# A nanobody against a 2'-5' RNA ligase family protein

The starting design is a 121-residue nanobody that sets CDR2 against a helical patch of its target, a 2'-5' RNA ligase family protein from Spirosomataceae, while CDR1 and CDR3 reach nearby strands and loops. Every structure and binding outcome here comes from computation rather than experiment.

Target: MAGVDFGQTDLFGAVPVRCEYYPVLLPDEAGLTEIADIYRLLTDLGVKPSQLTKLSHVSIDGVVCPENDERVTMAIRNFLSTQQPLLIEFSELGYFPGRGGLTLKLGIANSEAIKDFNKEFMTAIGGKVTKLPDLHLTLARYVSSEIWDKMKDTEINLRHCLCSSVAIYKKEYKAKGAYQVSGKVNFGETNF

Starting binder: EVQLVESGGGTVQPGGSLRLSCEVSGTVFFIDQVGWDRQAPGKQRELVATIILEIFEYYADSVKGRFAISRDKDKNTVYLEMNNLKPEDTAVYYCDVSGPDPFGDGPIKSWGQGTQVTVSS

Predicted starting complex, target first:
């Protein structure tokens, strides 16, 4: 075997395929209710349901490792069992340029707390820590500038939410195509 | 892969009711959006109803108050209850599901073969 085989092999001596595993932070039910109210405002203005984000989340860093969903999920569970749900404080409504229109998002005002959490999380699971320069929660894609002009002056009441779980996005390393969800893990309830 | 099997279509008189079912099977464990579309002969496919975020329900104006979408996660089944049916509701009805799209690559979306609903004139 080439020098790239430094660890695990399967039952038949083959090296497992490498995968990307990205935990993403999921709002709790109260947060989802508030986000659904924003979705109603957007659809009232003409945003189509197909443009809305289907799983509301905040993306952070992840890990690239040999495929082993159970091991990765367990590592995430072990870390999160020691953690309280994470407070997200939102800043103003904004947008990113995107394909075919604007991507509407909520910015994150307490981004340094989220980056600190990310650093501990990635250390615990063997992930790579990046700068995370634009932490956000995406609301909708392909939004026209006309709709944005109406939304930018609309008062949004969602100021914060708790993230009480993560979804684990998985893809074969360097493969093309969409991510799949390989697991979902709750934060610890209150105590160990 | 995801497989979707619609059932419950048929022929009814105007004012009648039908309940469509869509059984979801396969390897997708986390489905974040479910929906129903329809296509009448010679017309474009149109959205009928969808559930997003588990709790956000959206209906086309033409069916509001008459149709209700629901999901039974334990049975991996999506329903469309259709009441006060009209001849213009005649179409093939398709169930669809989507997974999440965290990086903007486009969600994995799947649809079934469809089930015919005919409202006699």
């Amino acid at each position: 075997m080439a020098g790239v085989d430094f660890g695990q092999t399967d039952l038949f001596g083959a090296v497992p395929v490498r995968c990307e595993y990205y935990p993403v932070l999921l709002p709790d039910e109260a947060g989802l209710t508030e986000i659904a109210d924003i979705y109603r405002l957007l659809t009232d203005l003409g945003v189509k349901p197909s443009q809305l984000t289907k799983l509301s989340h905040v993306s952070i860093d992840g890990v690239v490792c040999p495929e082993n969903d159970e091991r990765v999920t367990m590592a995430i569970r072990n870390f999160l069992s020691t953690q309280q749900p994470l407070l997200i404080e939102f800043s103003e409504l904004g947008y990113f340029p995107g394909r075919g229109g604007l991507t509407l998002k909520l910015g994150i005002a307490n981004s340094e707390a989220i980056k600190d959490f990310n650093k501990e999380f990635m250390t615990a699971i063997g992930g790579k820590v990046t700068k995370l320069p634009d932490l956000h929660l995406t609301l909708a894609r392909y939004v026209s500038s006309e709709i944005w002009d109406k939304m930018k002056d609309t008062e949004i009441n969602l100021r914060h939410c708790l993230c009480s779980s993560v979804a684990i996005y998985k893809k074969e390393y360097k493969a093309k195509g969409a991510y799949q969800v390989s697991g979902k893990v709750n934060f610890g309830e209150t105590n160990f | 892969e995801v497989q979707l099997v619609e059932s419950g279509g048929g022929t009814v008189q105007p004012g009648g009711s039908l309940r469509l079912s869509c059984e979801v099977s396969g390897t997708v464990f986390f489905i974040d959006q479910v929906g129903w579309d329809r296509q009448a002969p010679g017309k474009q496919r149109e959205l009928v109803a969808t559930i997003i975020l588990e709790i956000f329900e959206y209906y086309a104006d033409s069916v509001k108050g008459r149709f209700a979408i629901s999901r039974d996660k334990d049975k991996n089944t999506v329903y469309l209850e259709m009441n006060n049916l009209k001849p213009e509701d005649t179409a093939v009805y398709y169930c669809d599901v989507s997974g999440p799209d965290p990086f903007g690559d486009g969600p994995i979306k799947s649809w079934g073969q469809g089930t015919q609903v005919t409202v006699s004139s």

Numbering is sequential along each chain. Binder Leu53, Ile55 and Phe56 cover the target's helical surface from Leu32 to Thr43. Binder Asp32 and Gln33 meet target Lys54, and binder Asp105 forms a salt bridge with target Lys171. Each round mutates the parent sequence, meaning the best design so far.

## Round 1: p.Phe56Glu

Binder Phe56 lies against target Ala36, Tyr39, Arg40, Thr43 and Leu52. For p.Phe56Glu, the predicted binding verdict is strongly unfavorable. No reliable pose emerges. Despite the nearby arginine, a carboxylate probably cannot replace a ring on this largely nonpolar surface.

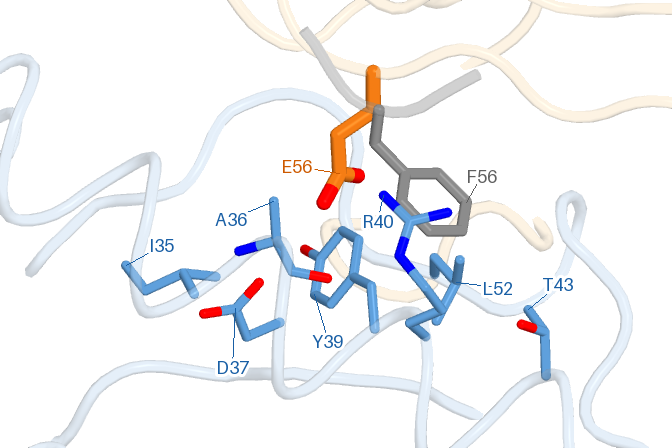
The p.Phe56Glu site near target Ala36, Tyr39 and Arg40, with the old side chain gray, the new one orange and target residues blue. Throughout, dashed lines are the polar contacts of just the one model drawn; a bond that most other predictions lack is treated as absent in the text.

## Round 2: p.Pro102Ile

Binder Pro102, in CDR3, touches target Tyr169 and Tyr179. The p.Pro102Ile form is predicted to perform better than the parent and replaces it. Isoleucine keeps Tyr169 and trades Tyr179 for target His57. Its branched hydrocarbon may fit between these rings better than proline does.

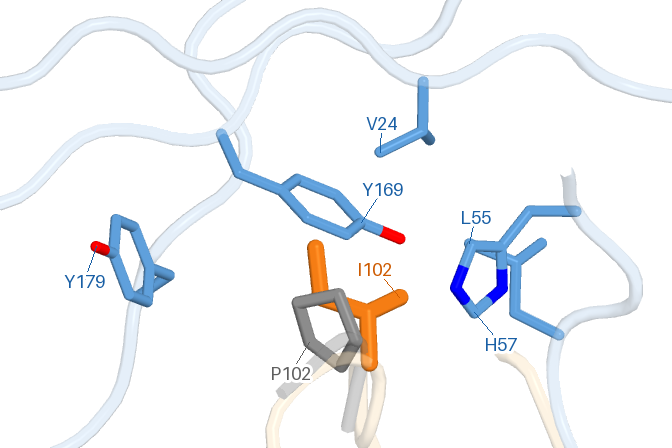
Binder p.Pro102Ile among target His57, Tyr169 and Tyr179.

## Round 3: p.Phe29Leu and p.Leu53Ile

Binder Phe29 grazes target Val181, while binder Leu53 contacts target Ile35, Ala36, Tyr39 and Ser56. If you make both mutations, predicted binding goes up, and both carry forward.

Leu29 has no stable contact. Ile53 keeps the helix contacts and exchanges Ser56 for target Lys54, with which it forms a backbone-to-backbone hydrogen bond. Branching closer to the backbone may seat CDR2 better, though neither mutation is tested alone.

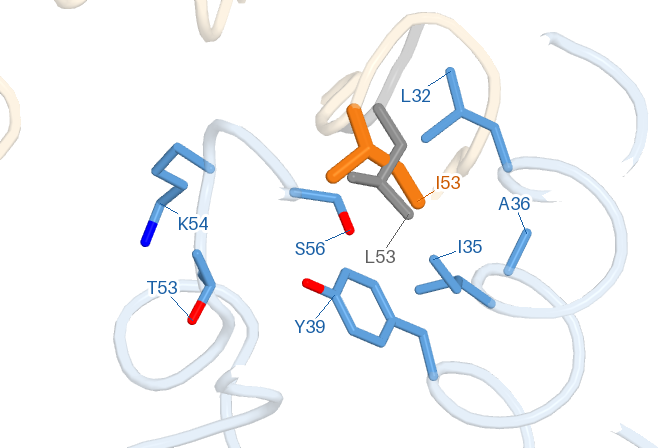
Binder p.Leu53Ile beside target Ile35, Tyr39 and Lys54.

## Round 4: p.Glu54Tyr, p.Asp101Tyr, p.Phe103Tyr and p.Gly104Thr

Binder Glu54 brushes target Leu32, binder Phe103 rests on target Tyr179, and binder Asp101 and Gly104 lack steady partners. This variant is modelled to bind less tightly than the parent.

Tyr103 adds target Ala178, but the other new side chains only skim the surface, and binder Phe30 loses target Gly183. The added bulk seems to buy little packing.

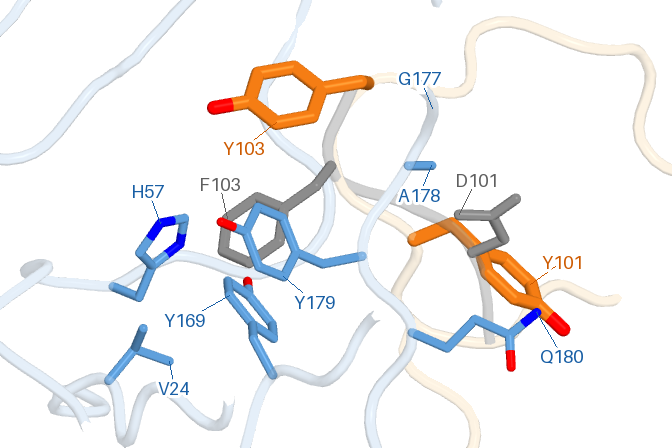
Binder p.Phe103Tyr and p.Asp101Tyr near target Ala178, Tyr179 and Gln180.

## Round 5: p.Phe103Asp

Binder Phe103 leans on target Tyr179. With p.Phe103Asp, predicted binding holds about steady, and the parent stays. Aspartate retains the contact, suggesting that this position does not need a ring.

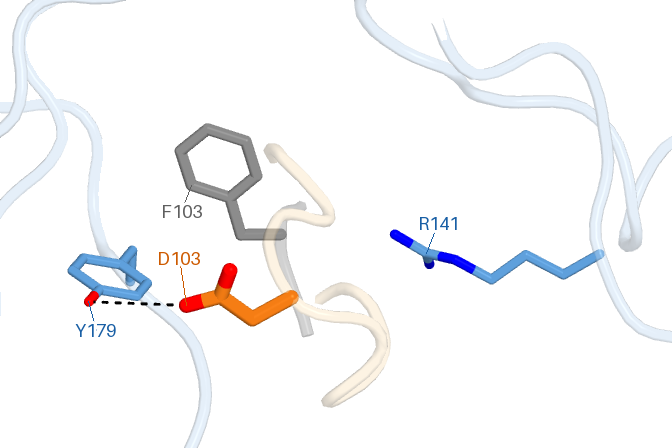
Binder p.Phe103Asp with target Arg141 and Tyr179.

## Round 6: p.Ile53Trp and p.Ile102Met

Binder Ile53 meets the target helix and Lys54; binder Ile102 now touches target Leu55 and Tyr169. Against the target, the variant shows a computed loss in affinity.

Trp53 spreads to target Leu32 and Ser56, and Met102 touches target Tyr22, Tyr169 and Tyr179. However, binder Ile55 and Phe56 both lose target Ala36. The large indole may push its neighbors off the helix.

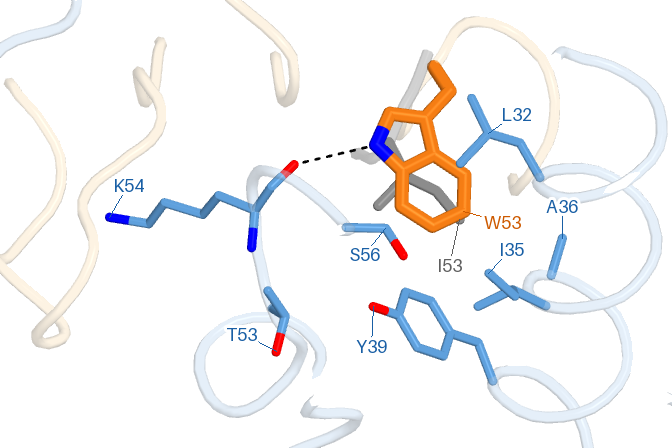
Binder p.Ile53Trp near target Leu32, Ala36 and Tyr39.

## Round 7: p.Asp32Phe, p.Glu54Asp, p.Phe56Tyr and p.Gly104Ala

Binder Asp32 contacts target Lys54 and Leu55, binder Phe56 covers the helix, and binder Glu54 and Gly104 make little or no contact. The predicted verdict on these mutations is unfavorable.

Phe32 and Tyr56 keep the old partners, and Tyr56 adds a hydrogen bond to target Thr43. Asp54 has no stable contact, Ala104 grazes target Arg141, and binder Ile53 loses its backbone bond. These shifts do not single out a cause.

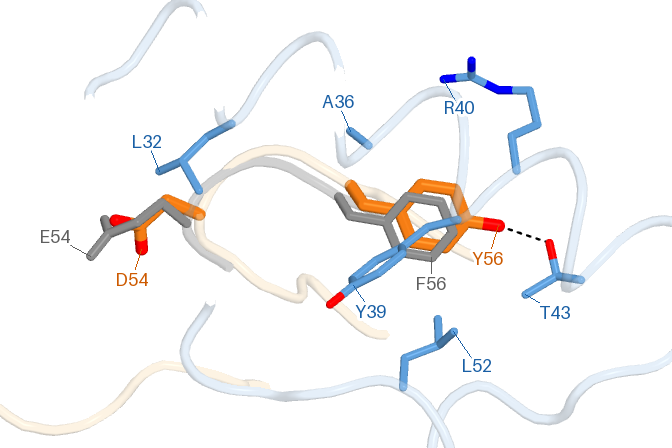
Binder p.Phe56Tyr and p.Glu54Asp along target Leu32, Tyr39 and Thr43.

## Round 8: p.Ile53Val and p.Phe103Leu

Binder Ile53 touches target Ile35, Ala36, Tyr39 and Lys54, and binder Phe103 touches target Tyr179. This form is expected to perform far worse than the parent.

Leu103 keeps its partner, but Val53 retains only Tyr39. Since position 103 tolerates even aspartate, the likelier cause is that valine, one carbon shorter than isoleucine, underfills its site.

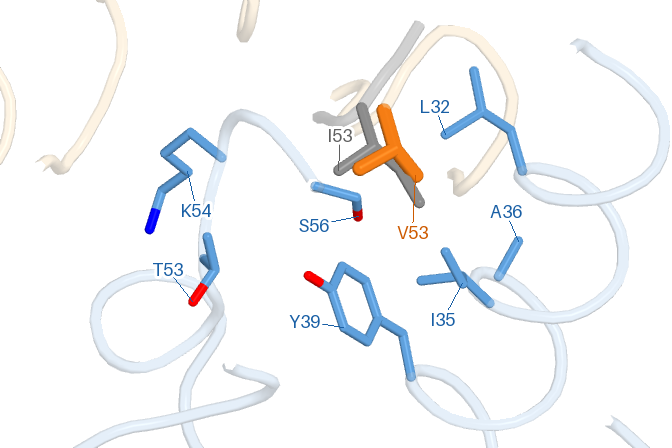
Binder p.Ile53Val facing target Ile35, Ala36 and Tyr39.

## Round 9: p.Phe56Asn and p.Phe103Asn

These binder rings contact the target helix and Tyr179, respectively. If you make both asparagine, predicted binding drops sharply. The complex has no dependable pose. Rounds 1 and 5 point toward position 56, where a small amide would leave nonpolar surface uncovered.

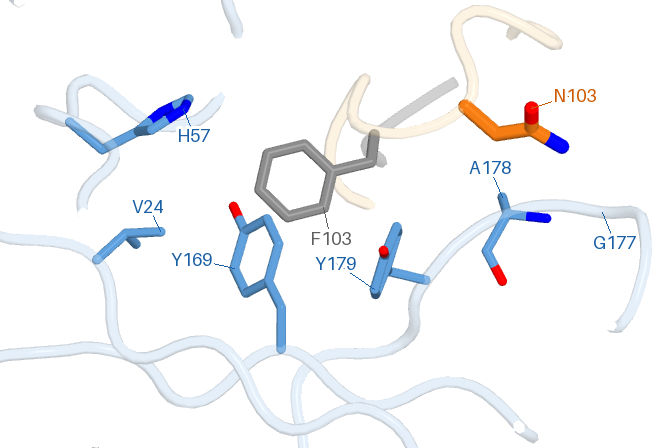
The p.Phe103Asn site near target Ala178 and Tyr179.

## Round 10: p.Ile55Tyr

Binder Ile55 lies on target Leu32, Thr33 and Ala36. The p.Ile55Tyr variant is modelled to bind about as tightly as the parent, which is retained.

Tyrosine exchanges Ala36 for target Glu29 and gains a backbone hydrogen bond to target Arg40, while binder Ile53 loses its backbone bond. Gains and losses may cancel at this edge of the patch.

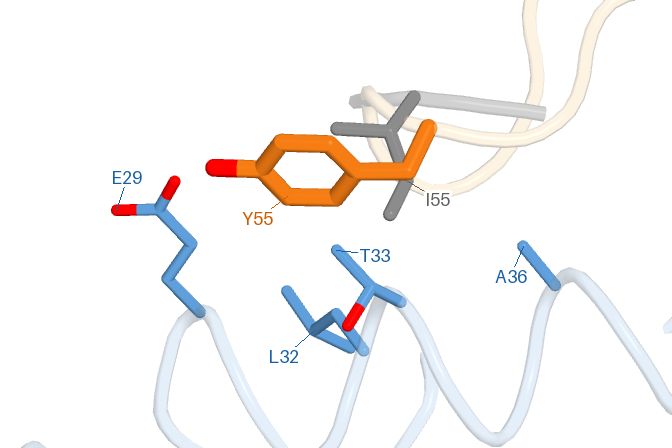
Binder p.Ile55Tyr beside target Glu29, Leu32 and Thr33.

## Round 11: p.Phe30Leu, p.Ile53Tyr, p.Pro100Arg and p.Phe103Tyr

Binder Phe30 covers target Val181 through Gly183, and binder Pro100 grazes target Tyr179 and Val181. Binder Ile53 and Phe103 meet the helix and Tyr179 as before. With these mutations, predicted binding weakens greatly. No credible pose remains to explain why, although crowding at 53 would fit round 6.

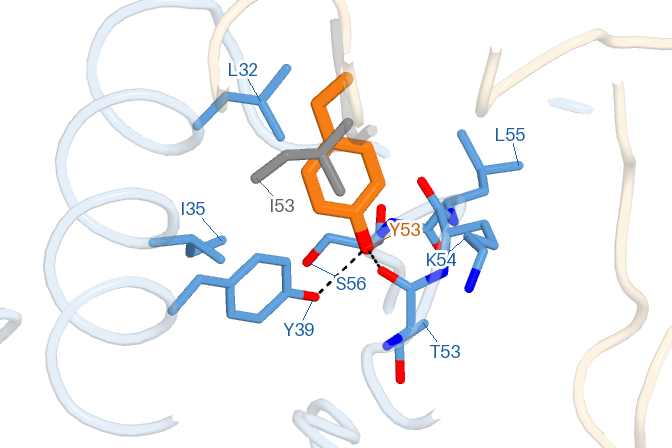
The p.Ile53Tyr site near target Ile35, Tyr39 and Lys54.

## Round 12: p.Phe30Gly, p.Asp32Ser, p.Gln33Glu and p.Phe103Arg

Binder Phe30 lies along the target's Val181 strand, binder Asp32 and Gln33 touch target Lys54, and binder Phe103 touches target Tyr179. The variant shows a computed gain in affinity and becomes the parent.

Glu33 forms a salt bridge with Lys54, which Ser32 also touches. Gly30 only brushes Val181, but binder Leu29 now contacts target Val181 and Gly183. Arg103 meets target Tyr22 and Tyr179. Charge pairing and arginine's affinity for aromatic rings plausibly help, but no mutation is isolated.

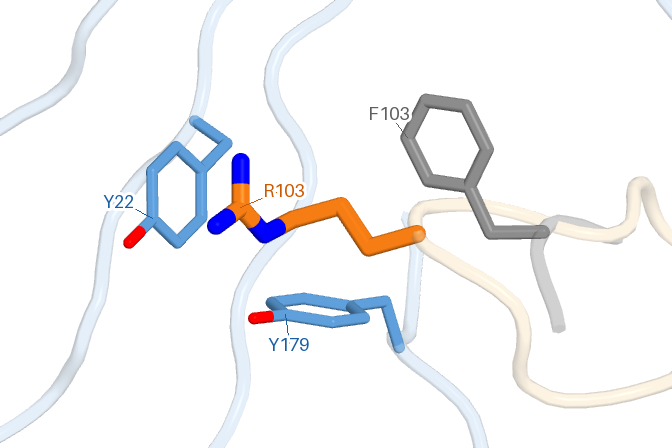
Binder p.Phe103Arg with target Tyr22 and Tyr179.

## Round 13: p.Ile55Leu, p.Phe56Met, p.Tyr58Ala and p.Asp101Asn

Binder Ile55 and Phe56 cover the helix, binder Tyr58 touches target Thr43 and Pro49, and binder Asp101 now pairs with target Arg141. The predicted verdict here is strongly unfavorable. No reliable pose emerges, perhaps because two rings and a salt bridge disappear together.

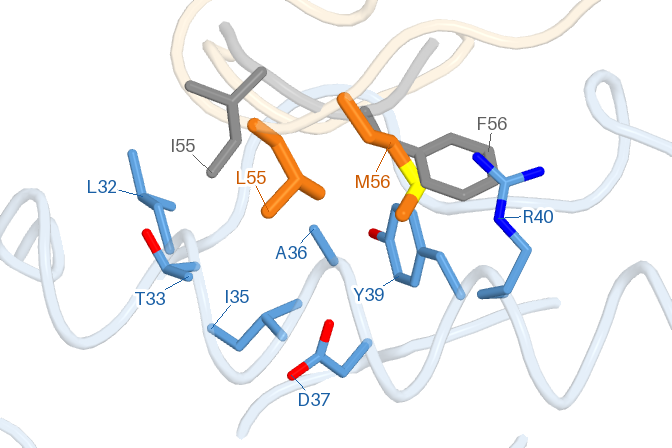
The p.Phe56Met and p.Ile55Leu sites along target Leu32, Ala36 and Tyr39.

## Round 14: p.Ile52Val, p.Phe56Leu, p.Ile102Thr and p.Arg103Ile

Binder Ile52 touches target Pro49, Leu52 and Lys54, and binder Phe56 sits on the helix. Binder Ile102 and Arg103 contact the aromatic cluster around target Tyr179. This form is predicted to perform far worse than the parent. Its placement is uncertain; smaller side chains may leave gaps in both regions.

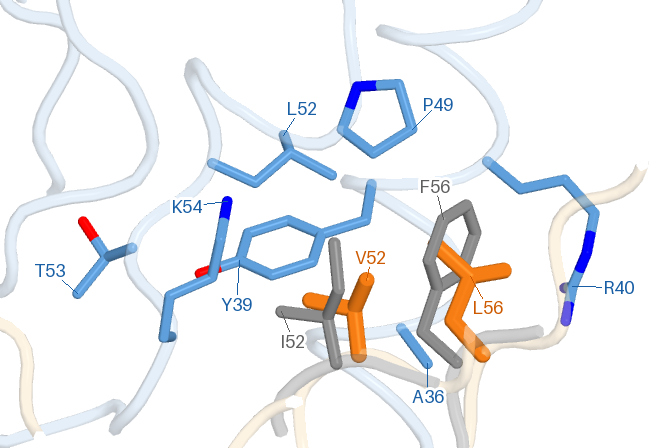
The p.Phe56Leu and p.Ile52Val sites near target Tyr39, Pro49 and Leu52.

## Round 15: p.Gly30Asp, p.Tyr58Lys, p.Asp101Leu and p.Arg103His

In binder order, the old residues meet target Val181 (lightly), Thr43 and Pro49, Arg141, and Tyr22 and Tyr179. If you make these mutations, expected binding falls steeply. No trustworthy pose results. As in round 13, both Tyr58 and the Asp101 salt bridge are gone, and either loss could matter.

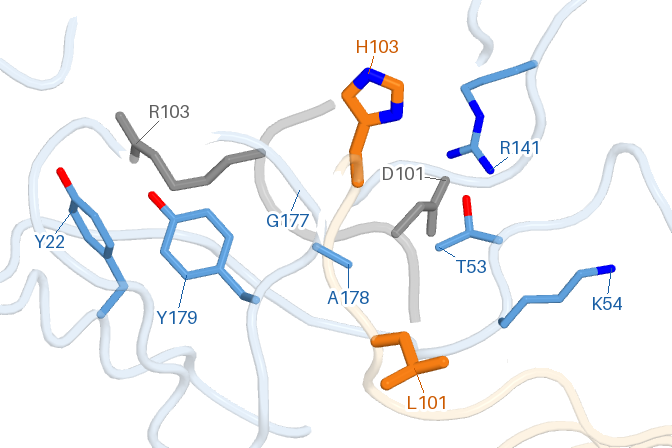
The p.Arg103His and p.Asp101Leu sites near target Tyr22, Arg141 and Tyr179.

## Round 16: p.Ile53Tyr, p.Glu54Trp, p.Phe56Trp and p.Gly106Tyr

Binder Ile53, Glu54 and Phe56 line the helix, and binder Gly106 grazes target Ala178. The variant is modelled to bind far less tightly than the parent.

Tyr53 hydrogen-bonds to target Tyr39, Thr53 and Ser56, and Tyr106 to target Tyr142. Yet Tyr53 loses target Ile35 and Ala36, Trp56 loses target Arg40, and Trp54 has no steady partner. New hydrogen bonds apparently cannot offset the disturbed packing.

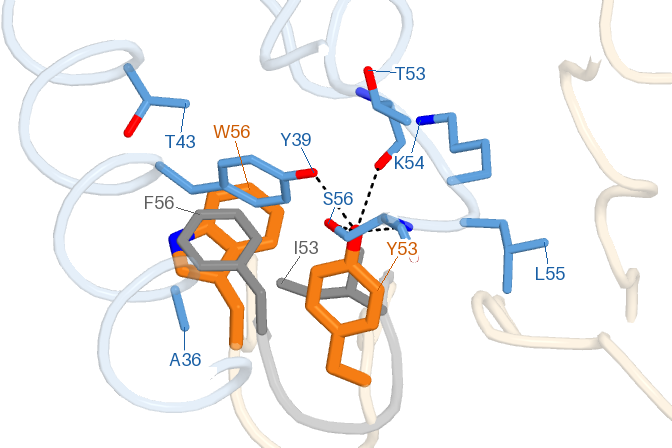
Binder p.Ile53Tyr and p.Phe56Trp among target Tyr39, Thr43 and Ser56.

## Round 17: p.Ile53Leu, p.Glu54Phe, p.Tyr58Gly and p.Arg103Tyr

Binder Ile53 and Glu54 touch the helix, binder Tyr58 meets target Thr43 and Pro49, and binder Arg103 meets target Tyr22 and Tyr179. With these mutations, predicted binding weakens greatly.

Leu53 loses target Ala36, Phe54 lacks stable contact, Gly58 only skims Pro49, and Tyr103 loses Tyr22. Removing the Tyr58 ring is a plausible contributor among these losses.

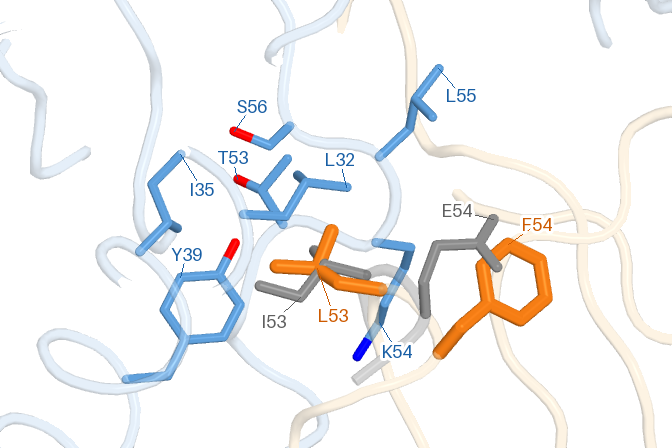
Binder p.Ile53Leu and p.Glu54Phe near target Leu32, Ile35 and Tyr39.

## What the predictions favor

The best design comes from round 12 and carries p.Phe29Leu, p.Phe30Gly, p.Asp32Ser, p.Gln33Glu, p.Leu53Ile, p.Pro102Ile and p.Phe103Arg. Its interface is confidently modelled, and its predicted binding is far better than the starting design's.

Final binder: EVQLVESGGGTVQPGGSLRLSCEVSGTVLGISEVGWDRQAPGKQRELVATIIIEIFEYYADSVKGRFAISRDKDKNTVYLEMNNLKPEDTAVYYCDVSGPDIRGDGPIKSWGQGTQVTVSS

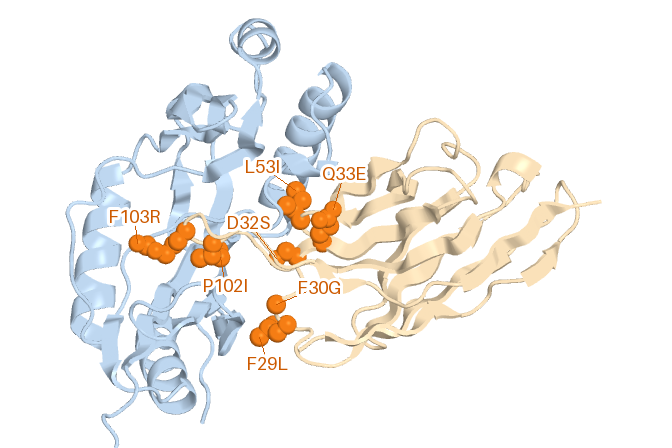
The final complex, with the target pale blue, the binder pale orange and side chains that differ from the start as orange spheres.

The predictions favor closely fitted nonpolar side chains in CDR2: Phe56 on target Ala36, Tyr39 and Arg40, Ile53 beside target Ile35, and Ile52 and Tyr58 around target Pro49. In CDR3 they favor Ile102 against target His57 and Tyr169, the only gain traced to a single mutation. The best design also pairs binder Glu33, Asp101 and Asp105 with target Lys54, Arg141 and Lys171, respectively. Binder positions 55 and 103 allow more variety.

The predictions argue against charge at binder position 56 and, less directly, against any other replacement tried there. Evidence from combined mutations also discourages shrinking Ile53, making it aromatic, removing the Tyr58 ring, or trading snug packing for extra hydrogen bonds.